Side-chain swaps in a minibinder against an SCP domain-containing protein

The target is an SCP domain-containing protein from Mesangiospermae.

Target sequence: MAHKTHAQNSPQDFLDAHNSARAQVGVGPMSWDDTVAAYAQNYASQRQGDCQLVHSRGPYGENLYGGGTTSTFTAVDAVKTWVDESQYYDYNSNTCANEAPYGCLHYTQVVWRDSVQLGCARVVCSTGGVFIICSYNPKGNIVGQRPY

Starting binder: MEERIKRLLRRFIRKYKKKSGGNFTYDDLEEAFEQVRVALNINDENLWDFFVKQVLKEIRNSESLEDFLKD

Predicted structure:
């Protein structure tokens, strides 16, 4: 078996992490979309100076990830953090069971059946931390609808 | 107090739905709640979280967002 070099922040790393989680719940895979990714890259570049996890309020669904002054967080780290919110998602009631009102919405966006195009970006911020954004088309997390 | 929050929230949701072309997300909803909080000058975090949870439960129990907006 050939040893893989760790391409830790490629489009495929983001995509594989999403599609692994989607497969766990029987949802079809996403594809990478260059237009969605260009949007994500442009927004990540805008945030590079302050690293603030502020939503872009654009045309796509959106998950953000960032942290302190540590530049080692990767695509897989971000997606794992989002997918770990599955422990708070109650499918039967379609609610987040944790104490935060919105506490599982990163996960529900990852597994949102109708979101089929993915584009993500990662920048290392002037603060030393990272800013990671994934954008989803069409948007997920629509009020009144289930992820799957 | 809950009824005041809901009345203002419905107003903001209707405004955002006009702008969004109909697909109202939880990101939009969070922003609408924040505008209500500011408009009512509610600064008690626990009280605010309580009312947000109650109203979210009502939204989730509605057959649709449109049913929630009917009042």
């Amino acid at each position: 078996m050939a040893h893989k070099t760790h391409a830790q922040n490629s489009p495929q790393d983001f995509l594989d992490a999403h599609n692994s989680a989607r497969a766990q719940v029987g949802v079809g895979p996403m594809s990478w979309d260059d237009t969605v990714a260009a949007y994500a890259q442009n927004y990540a570049s805008q945030r590079q100076g302050d690293c603030q996890l502020v939503h872009s309020r654009g045309p796509y669904g959106e998950n953000l990830y960032g942290g302190g002054t540590t530049s080692t967080f990767t695509a897989v780290d971000a997606v794992k953090t989002w997918v770990d919110e599955s422990q708070y998602y109650d499918y039967n009631s379609n609610t987040c069971a944790n104490e935060a009102p919105y506490g599982c919405l990163h996960y529900t966006q990852v597994v949102w059946r109708d979101s089929v195009q993915l584009g993500c970006a990662r920048v290392v911020c002037s603060t030393g931390g990272v800013f990671i954004i994934c954008s989803y088309n069409p948007k997920g997390n629509i009020v009144g609808q289930r992820p799957y | 107090m809950e009824e005041r929050i809901k009345r203002l929230l419905r107003r903001f949701i209707r405004k955002y739905k006009k702008k969004s072309g109909g697909n109202f997300t939880y990101d939009d909803l969070e922003e609408a709640f924040e505008q209500v909080r500011v408009a009512l000058n509610i600064n008690d975090e626990n009280l605010w979280d309580f009312f947000v949870k109650q109203v979210l439960k009502e939204i989730r129990n509605s057959e649709s967002l449109e049913d929630f907006l009917k009042d």

Every structure and binding outcome here comes from prediction, and none has been measured.

1. The first mutant changes the binder's Asp27 to Asn and Val52 to Glu, and the predicted verdict is inconsequential. On helix 2, Asn27 only grazes the target, as Asp did. On helix 3, Glu52 gains a hydrogen bond to target Tyr102, while binder Tyr26 trades its packing on that ring for target Ile142. Gains and losses may cancel, and the starting design remains the current lead.

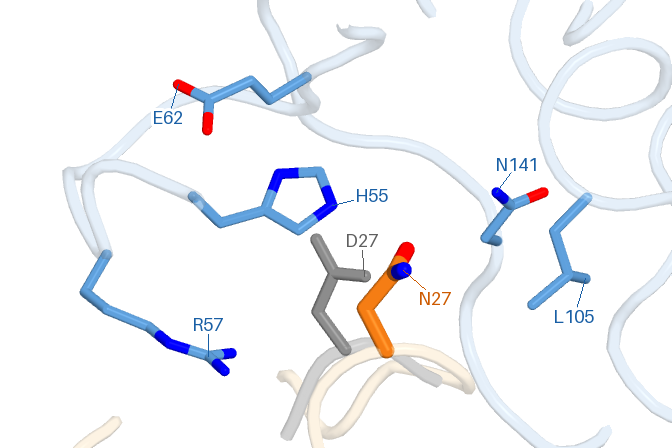
Asp27 to Asn near target His55, Arg57 and Leu105, with the old side chain gray, the new one orange and target residues blue. The close-ups each come from a single predicted structure, whose polar contacts are dashed; the text counts only contacts that most of the models share.

2. The mutant with Asp27 to Tyr and Val52 to Tyr shows poorer predicted binding. Both rings turn glancing contacts into packing, Tyr27 against target His55 and Arg57, and Tyr52 against target Pro101. However, binder Tyr26 and Leu56 both lose their packing on target Tyr102, suggesting that the added bulk disturbs the existing fit.

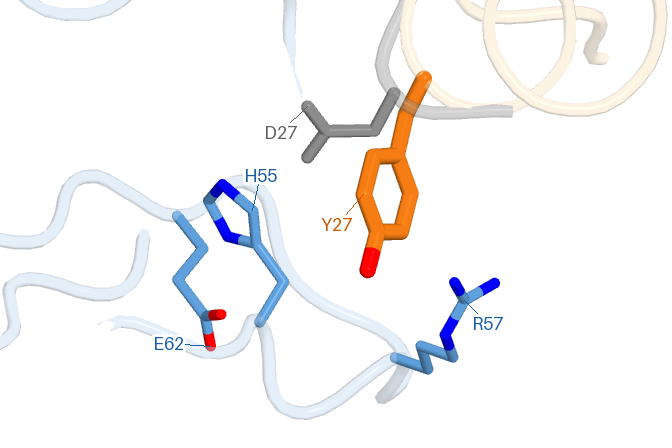
Asp27 to Tyr beside target His55, Arg57 and Glu62.

3. Computed against the current lead, Glu30 to Asn with Leu56 to Ile comes out flat for binding. Glu30 rests on target Tyr102, and Leu56 on target Pro101 and Tyr102, whereas neither replacement keeps a steady contact. The contacts do not explain why these losses cost so little.

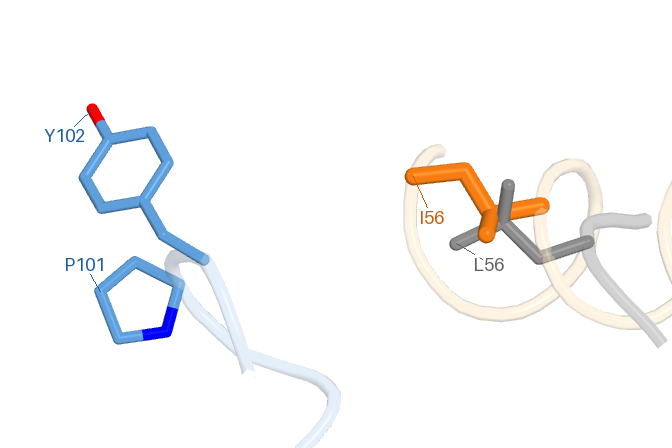
Leu56 to Ile beside target Pro101 and Tyr102.

4. Swapping Leu56 to Phe and Asp71 to Ala is neutral for predicted affinity. Phe56 covers the same target pair as Leu, Pro101 and Tyr102, and the binder's last residue has no lasting contact in either form. Binder Thr25 picks up target Ile142 as binder Tyr26 leaves target Tyr102. The larger hydrophobic side chain seems tolerated, with no evident advantage.

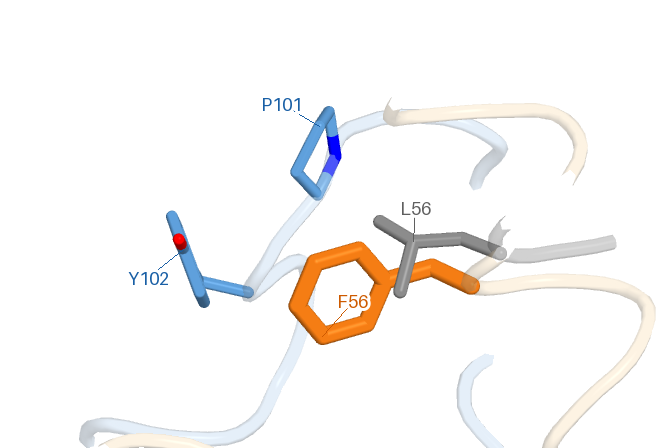
Leu56 to Phe near target Pro101 and Tyr102, with the old binder laid onto the new pose.

5. Our model estimates that Glu30 to Leu with Leu56 to Tyr diminishes binding. Leu30 still lies against target Tyr102, and Tyr56 keeps the old packing while adding a hydrogen bond to the backbone of target Pro101. The shifts elsewhere match those of the neutral fourth mutant, so the contacts offer no clear cause. An extra hydrogen bond need not improve a design.

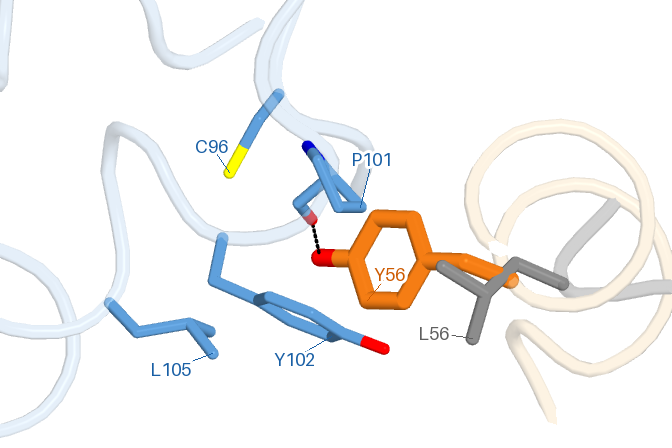
Leu56 to Tyr among target Cys96, Pro101, Tyr102 and Leu105.

6. For Tyr26 to Gln, Leu29 to Glu and Phe33 to Tyr, the predicted verdict is strongly detrimental. In the current lead, Tyr26 nestles among target Tyr102, Leu105, Asn141 and Val143, Leu29 meets target Val143, and Phe33 brushes target Tyr102. The mutant cannot be placed reliably on the target. Making this face of helix 2 more polar plausibly spoils a hydrophobic fit, though no single swap can be blamed.

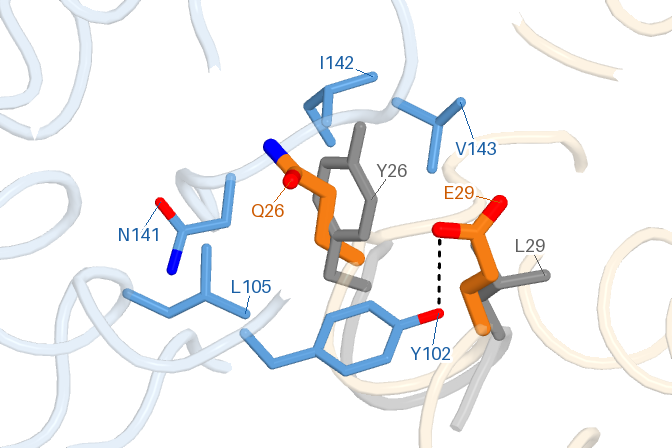
Tyr26 to Gln and Leu29 to Glu with target Tyr102, Leu105, Asn141 and Val143.

7. The mutant with Phe12 to Met and Glu31 to Phe shows better predicted binding. Glu31 gives up its salt bridge to target Arg57, but Phe31 packs against that arginine and binder Asp28 takes over the bridge. Arginine can accept a ring and a carboxylate together, which may explain the gain. Binder Thr25 also reaches target Ile142. Position 12, on helix 1, makes no steady target contact but could act through the fold. Both swaps enter the current lead.

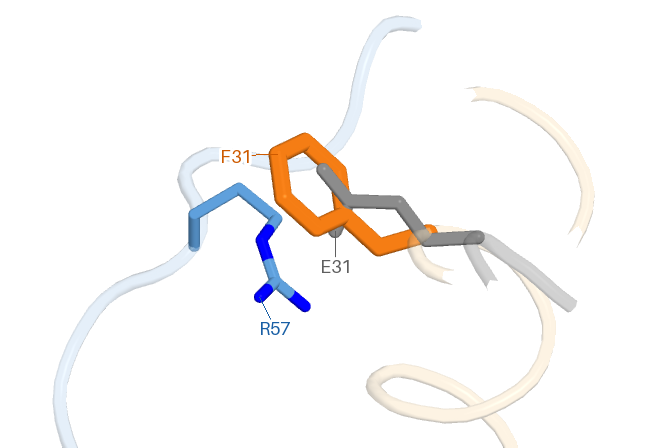
Glu31 to Phe beside target Arg57.

8. Computed against this lead, Lys53 to Leu with Leu65 to Ala is negative for binding. Leu53 lies against target Glu99 and Pro101 but cannot replace the lysine's hydrogen bond to the Glu99 backbone. On helix 4, Ala65 hardly reaches target Val143, which Leu covered. Binder Asn23 also loses target Ile142, and new packing between binder Asp49 and target Pro101 apparently fails to compensate.

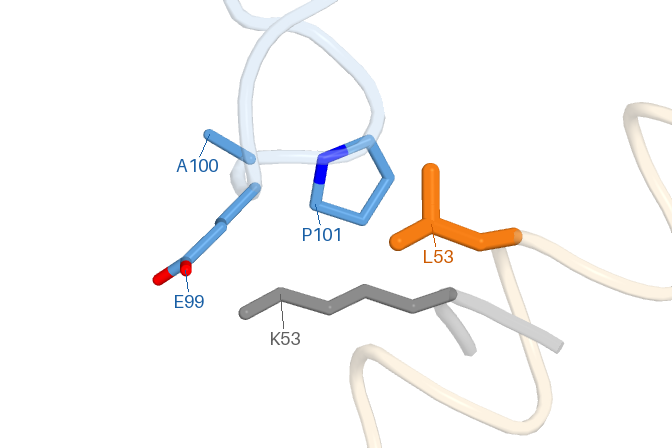
Lys53 to Leu beside target Glu99, Ala100 and Pro101.

9. Swapping Asp28 to Ser, Val52 to Gly and Lys53 to Arg sharply reduces predicted affinity. Arg53 preserves the lysine's contacts, so suspicion falls on the other two. Ser28 loses the salt bridge to target Arg57, while Gly52 loses the packing on target Pro101 and, being flexible, may loosen helix 3.

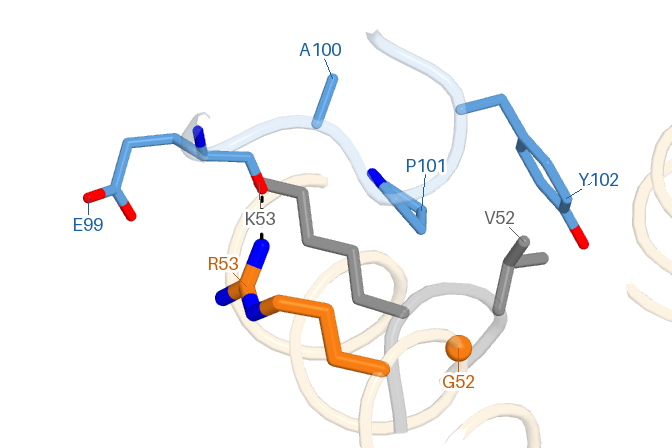
Lys53 to Arg and Val52 to Gly near target Glu99, Pro101 and Tyr102.

10. Our model estimates that Val52 to Ile with Arg60 to Ala leaves binding about the same. The larger Ile52 spans target Tyr102 as well as Pro101, while Ala60 gives up most of the arginine's contact with target Thr95. Binder Asp49 gains packing on target Pro101 as binder Leu56 loses it. These exchanges seem to balance, and neither swap is kept.

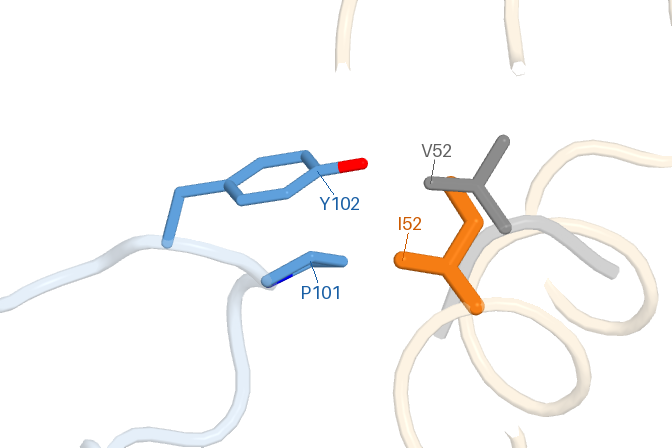
Val52 to Ile beside target Pro101 and Tyr102.

11. For Tyr26 to Ala with Ile59 to Val, the modelled verdict is heavily detrimental. Ala26 retains the main-chain hydrogen bond with target Asn141 and still meets target Leu105, but no longer reaches target Val143. Val59 loses a faint contact with that same valine. Both swaps remove bulk, suggesting that the backbone bond needs hydrophobic packing around it.

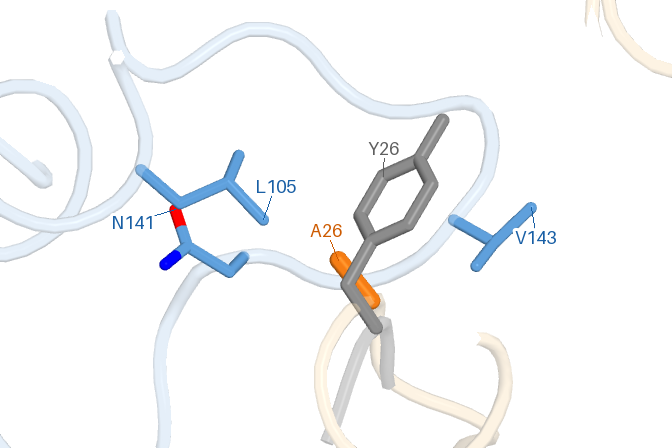
Tyr26 to Ala among target Leu105, Asn141 and Val143.

12. The mutant with Tyr26 to Val, Lys53 to Tyr and Arg60 to Tyr shows much poorer predicted binding. Val26 keeps the backbone bond and touches target Tyr102, Leu105, Asn141 and Val143. However, Tyr53 loses the hydrogen bond to target Glu99, position 60 moves from target Thr95 to Gly144, and binder Asn23 and Thr25 both release target Ile142. The damage could come from any of these sites.

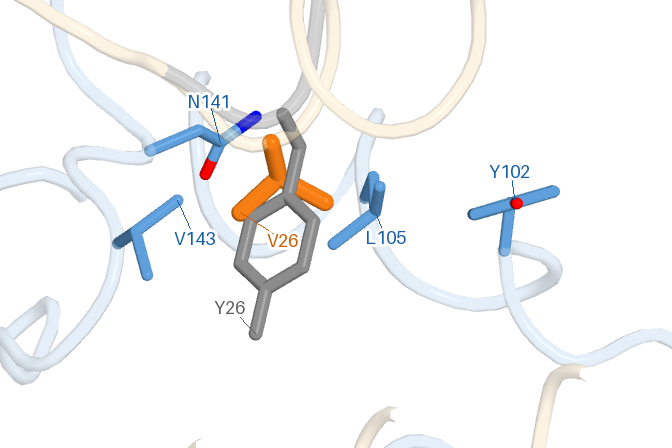
Tyr26 to Val among target Tyr102, Leu105, Asn141 and Val143.

13. Computed against the current lead, Asp27 to Pro with Asp28 to Val is strongly negative for binding. No trustworthy arrangement of the complex emerges, so new contacts cannot be read. Asp27 only skims the target, but Asp28 forms a salt bridge with target Arg57 that valine cannot make. Proline may also reshape the start of helix 2.

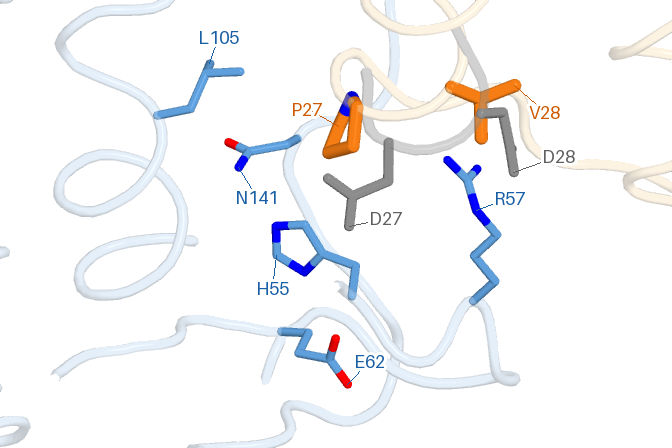
Asp27 to Pro and Asp28 to Val with target His55, Arg57 and Glu62.

14. Swapping Tyr26 to Asn and Leu56 to Pro greatly reduces predicted affinity. Asn26 keeps the tyrosine's partners and adds a hydrogen bond to the backbone of target Asn141. Pro56 loses target Pro101 and Tyr102, although binder Phe33 now settles against the latter. Proline probably distorts helix 3, and the missing ring at position 26 may add to the cost.

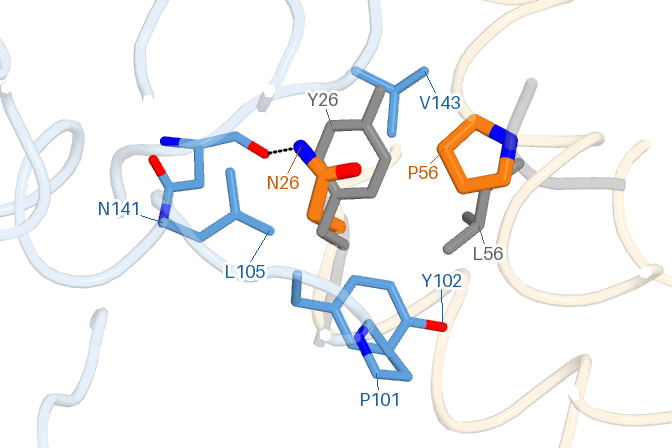
Tyr26 to Asn and Leu56 to Pro near target Pro101, Tyr102, Asn141 and Val143.

15. Our model estimates that Phe33 to Tyr with Leu65 to Tyr diminishes binding severely. Position 33 still brushes target Tyr102 and position 65 still rests on target Val143, while binder Thr25 loses target Ile142. So small a change hardly explains the result. One possibility is that a new hydroxyl sits in hydrophobic surroundings without a partner.

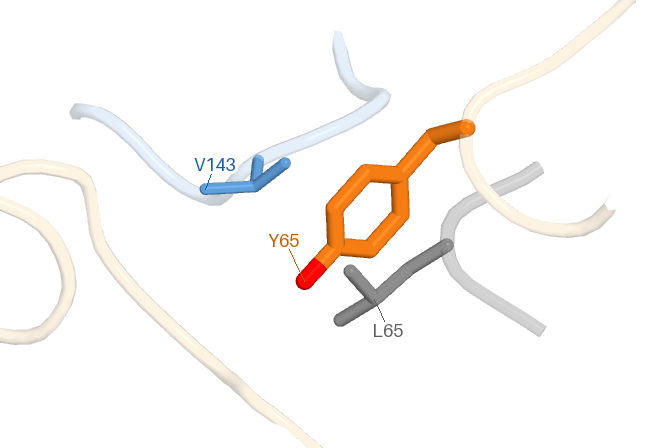
Leu65 to Tyr beside target Val143.

16. For Tyr26 to Lys with Phe31 to Leu, the predicted verdict is detrimental. Lys26 holds the backbone bond to target Asn141 and lies along target Leu105 and Val143, and Leu31 stays on target Arg57. Binder Leu29 gains target Val143 as binder Thr25 loses target Ile142. With the partners largely preserved, the loss of one or both flat rings may be what matters.

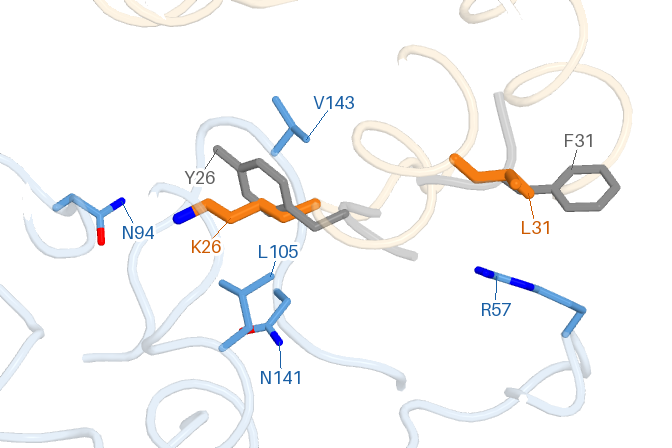
Tyr26 to Lys and Phe31 to Leu near target Arg57, Leu105, Asn141 and Val143.

17. The mutant with Asn23 to Pro and Asp27 to Glu shows better predicted binding. One carbon longer than Asp, Glu27 packs against target His55 and forms a salt bridge with target Arg57, despite approaching the like charge of target Glu62. Pro23 keeps the contact with target Ile142 and may stiffen the loop before helix 2. Either could contribute, and both join the current lead.

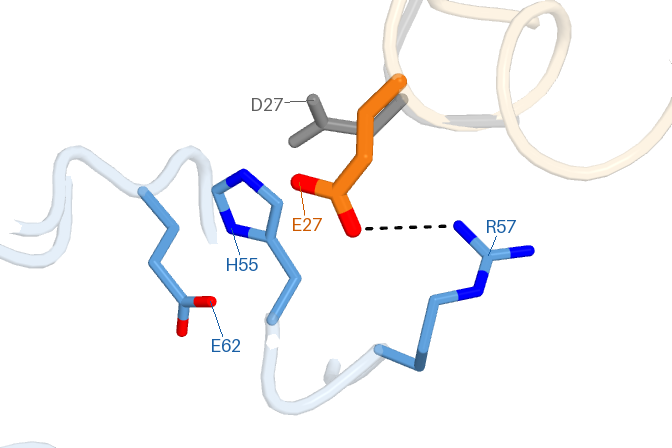
Asp27 to Glu beside target His55, Arg57 and Glu62.

18. Computed against that lead, Glu30 to Gln, Ala32 to Tyr and Leu65 to Phe together are positive for binding. Gln30 stays on target Tyr102 without the charge, Tyr32 makes a new, faint contact with target Arg57, and Phe65 offers target Val143 a broader hydrophobic surface. Meanwhile, binder Glu27 loses its bridge to target Arg57, binder Val52 shifts from target Pro101 to Tyr102, and binder Lys53 moves its hydrogen bond from the backbone of target Glu99 to that of Asn98, pairing with the Glu99 charge instead. Better packing may explain the gain, but no swap is isolated. All three are kept.

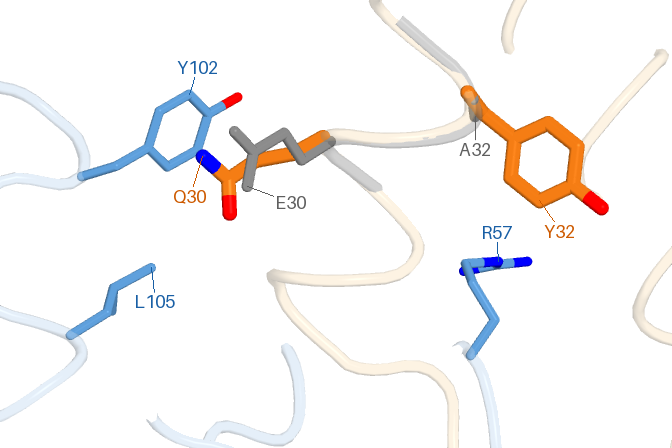
Glu30 to Gln and Ala32 to Tyr near target Arg57, Tyr102 and Leu105.

Mutant 18 is the best design overall and is predicted to bind far better than the start. It carries Phe12 to Met, Asn23 to Pro, Asp27 to Glu, Glu30 to Gln, Glu31 to Phe, Ala32 to Tyr and Leu65 to Phe.

Final binder: MEERIKRLLRRMIRKYKKKSGGPFTYEDLQFYFEQVRVALNINDENLWDFFVKQVLKEIRNSESFEDFLKD

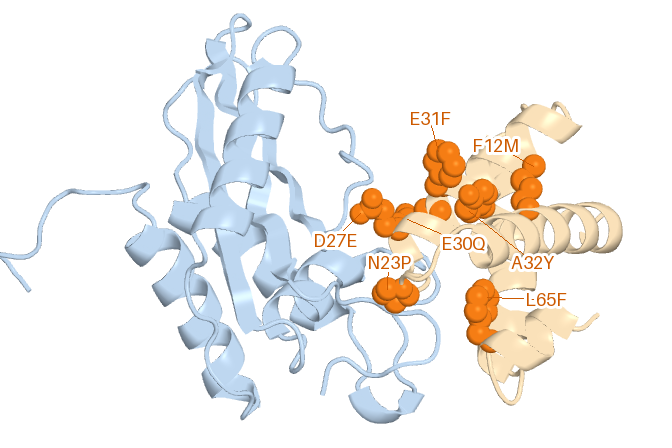
The whole final complex, with the target pale blue, the binder pale orange and side chains that differ from the start as orange spheres.

The predictions favor a binder that pairs its backbone with the target's loop, through binder Phe24 to target Val143 and binder Tyr26 to target Asn141, and surrounds those bonds with hydrophobic packing. That means tyrosine at 26, leucine or phenylalanine at 65, and a loop that stays against target Ile142, as Pro23 and Thr25 do. Every mutant replacing Tyr26 fares worse, though each carries other swaps too.

Around target Arg57 and His55, the predictions favor an aromatic ring at binder position 31 alongside the acids Asp28 and Glu27. The surface facing target Pro101 and Tyr102 is more forgiving, accepting Val, Ile or Glu at binder position 52 and Leu, Ile or Phe at 56. Nearby, position 53 appears to suit a long hydrogen-bond donor such as lysine.

The combinations to avoid include those that remove Asp28, put proline or glycine into the contacting helices, shrink position 65, or place tyrosine at 33, 52, 53, 56 or 65. These warnings all come from grouped swaps, so each marks a likely risk whose individual cost is unknown.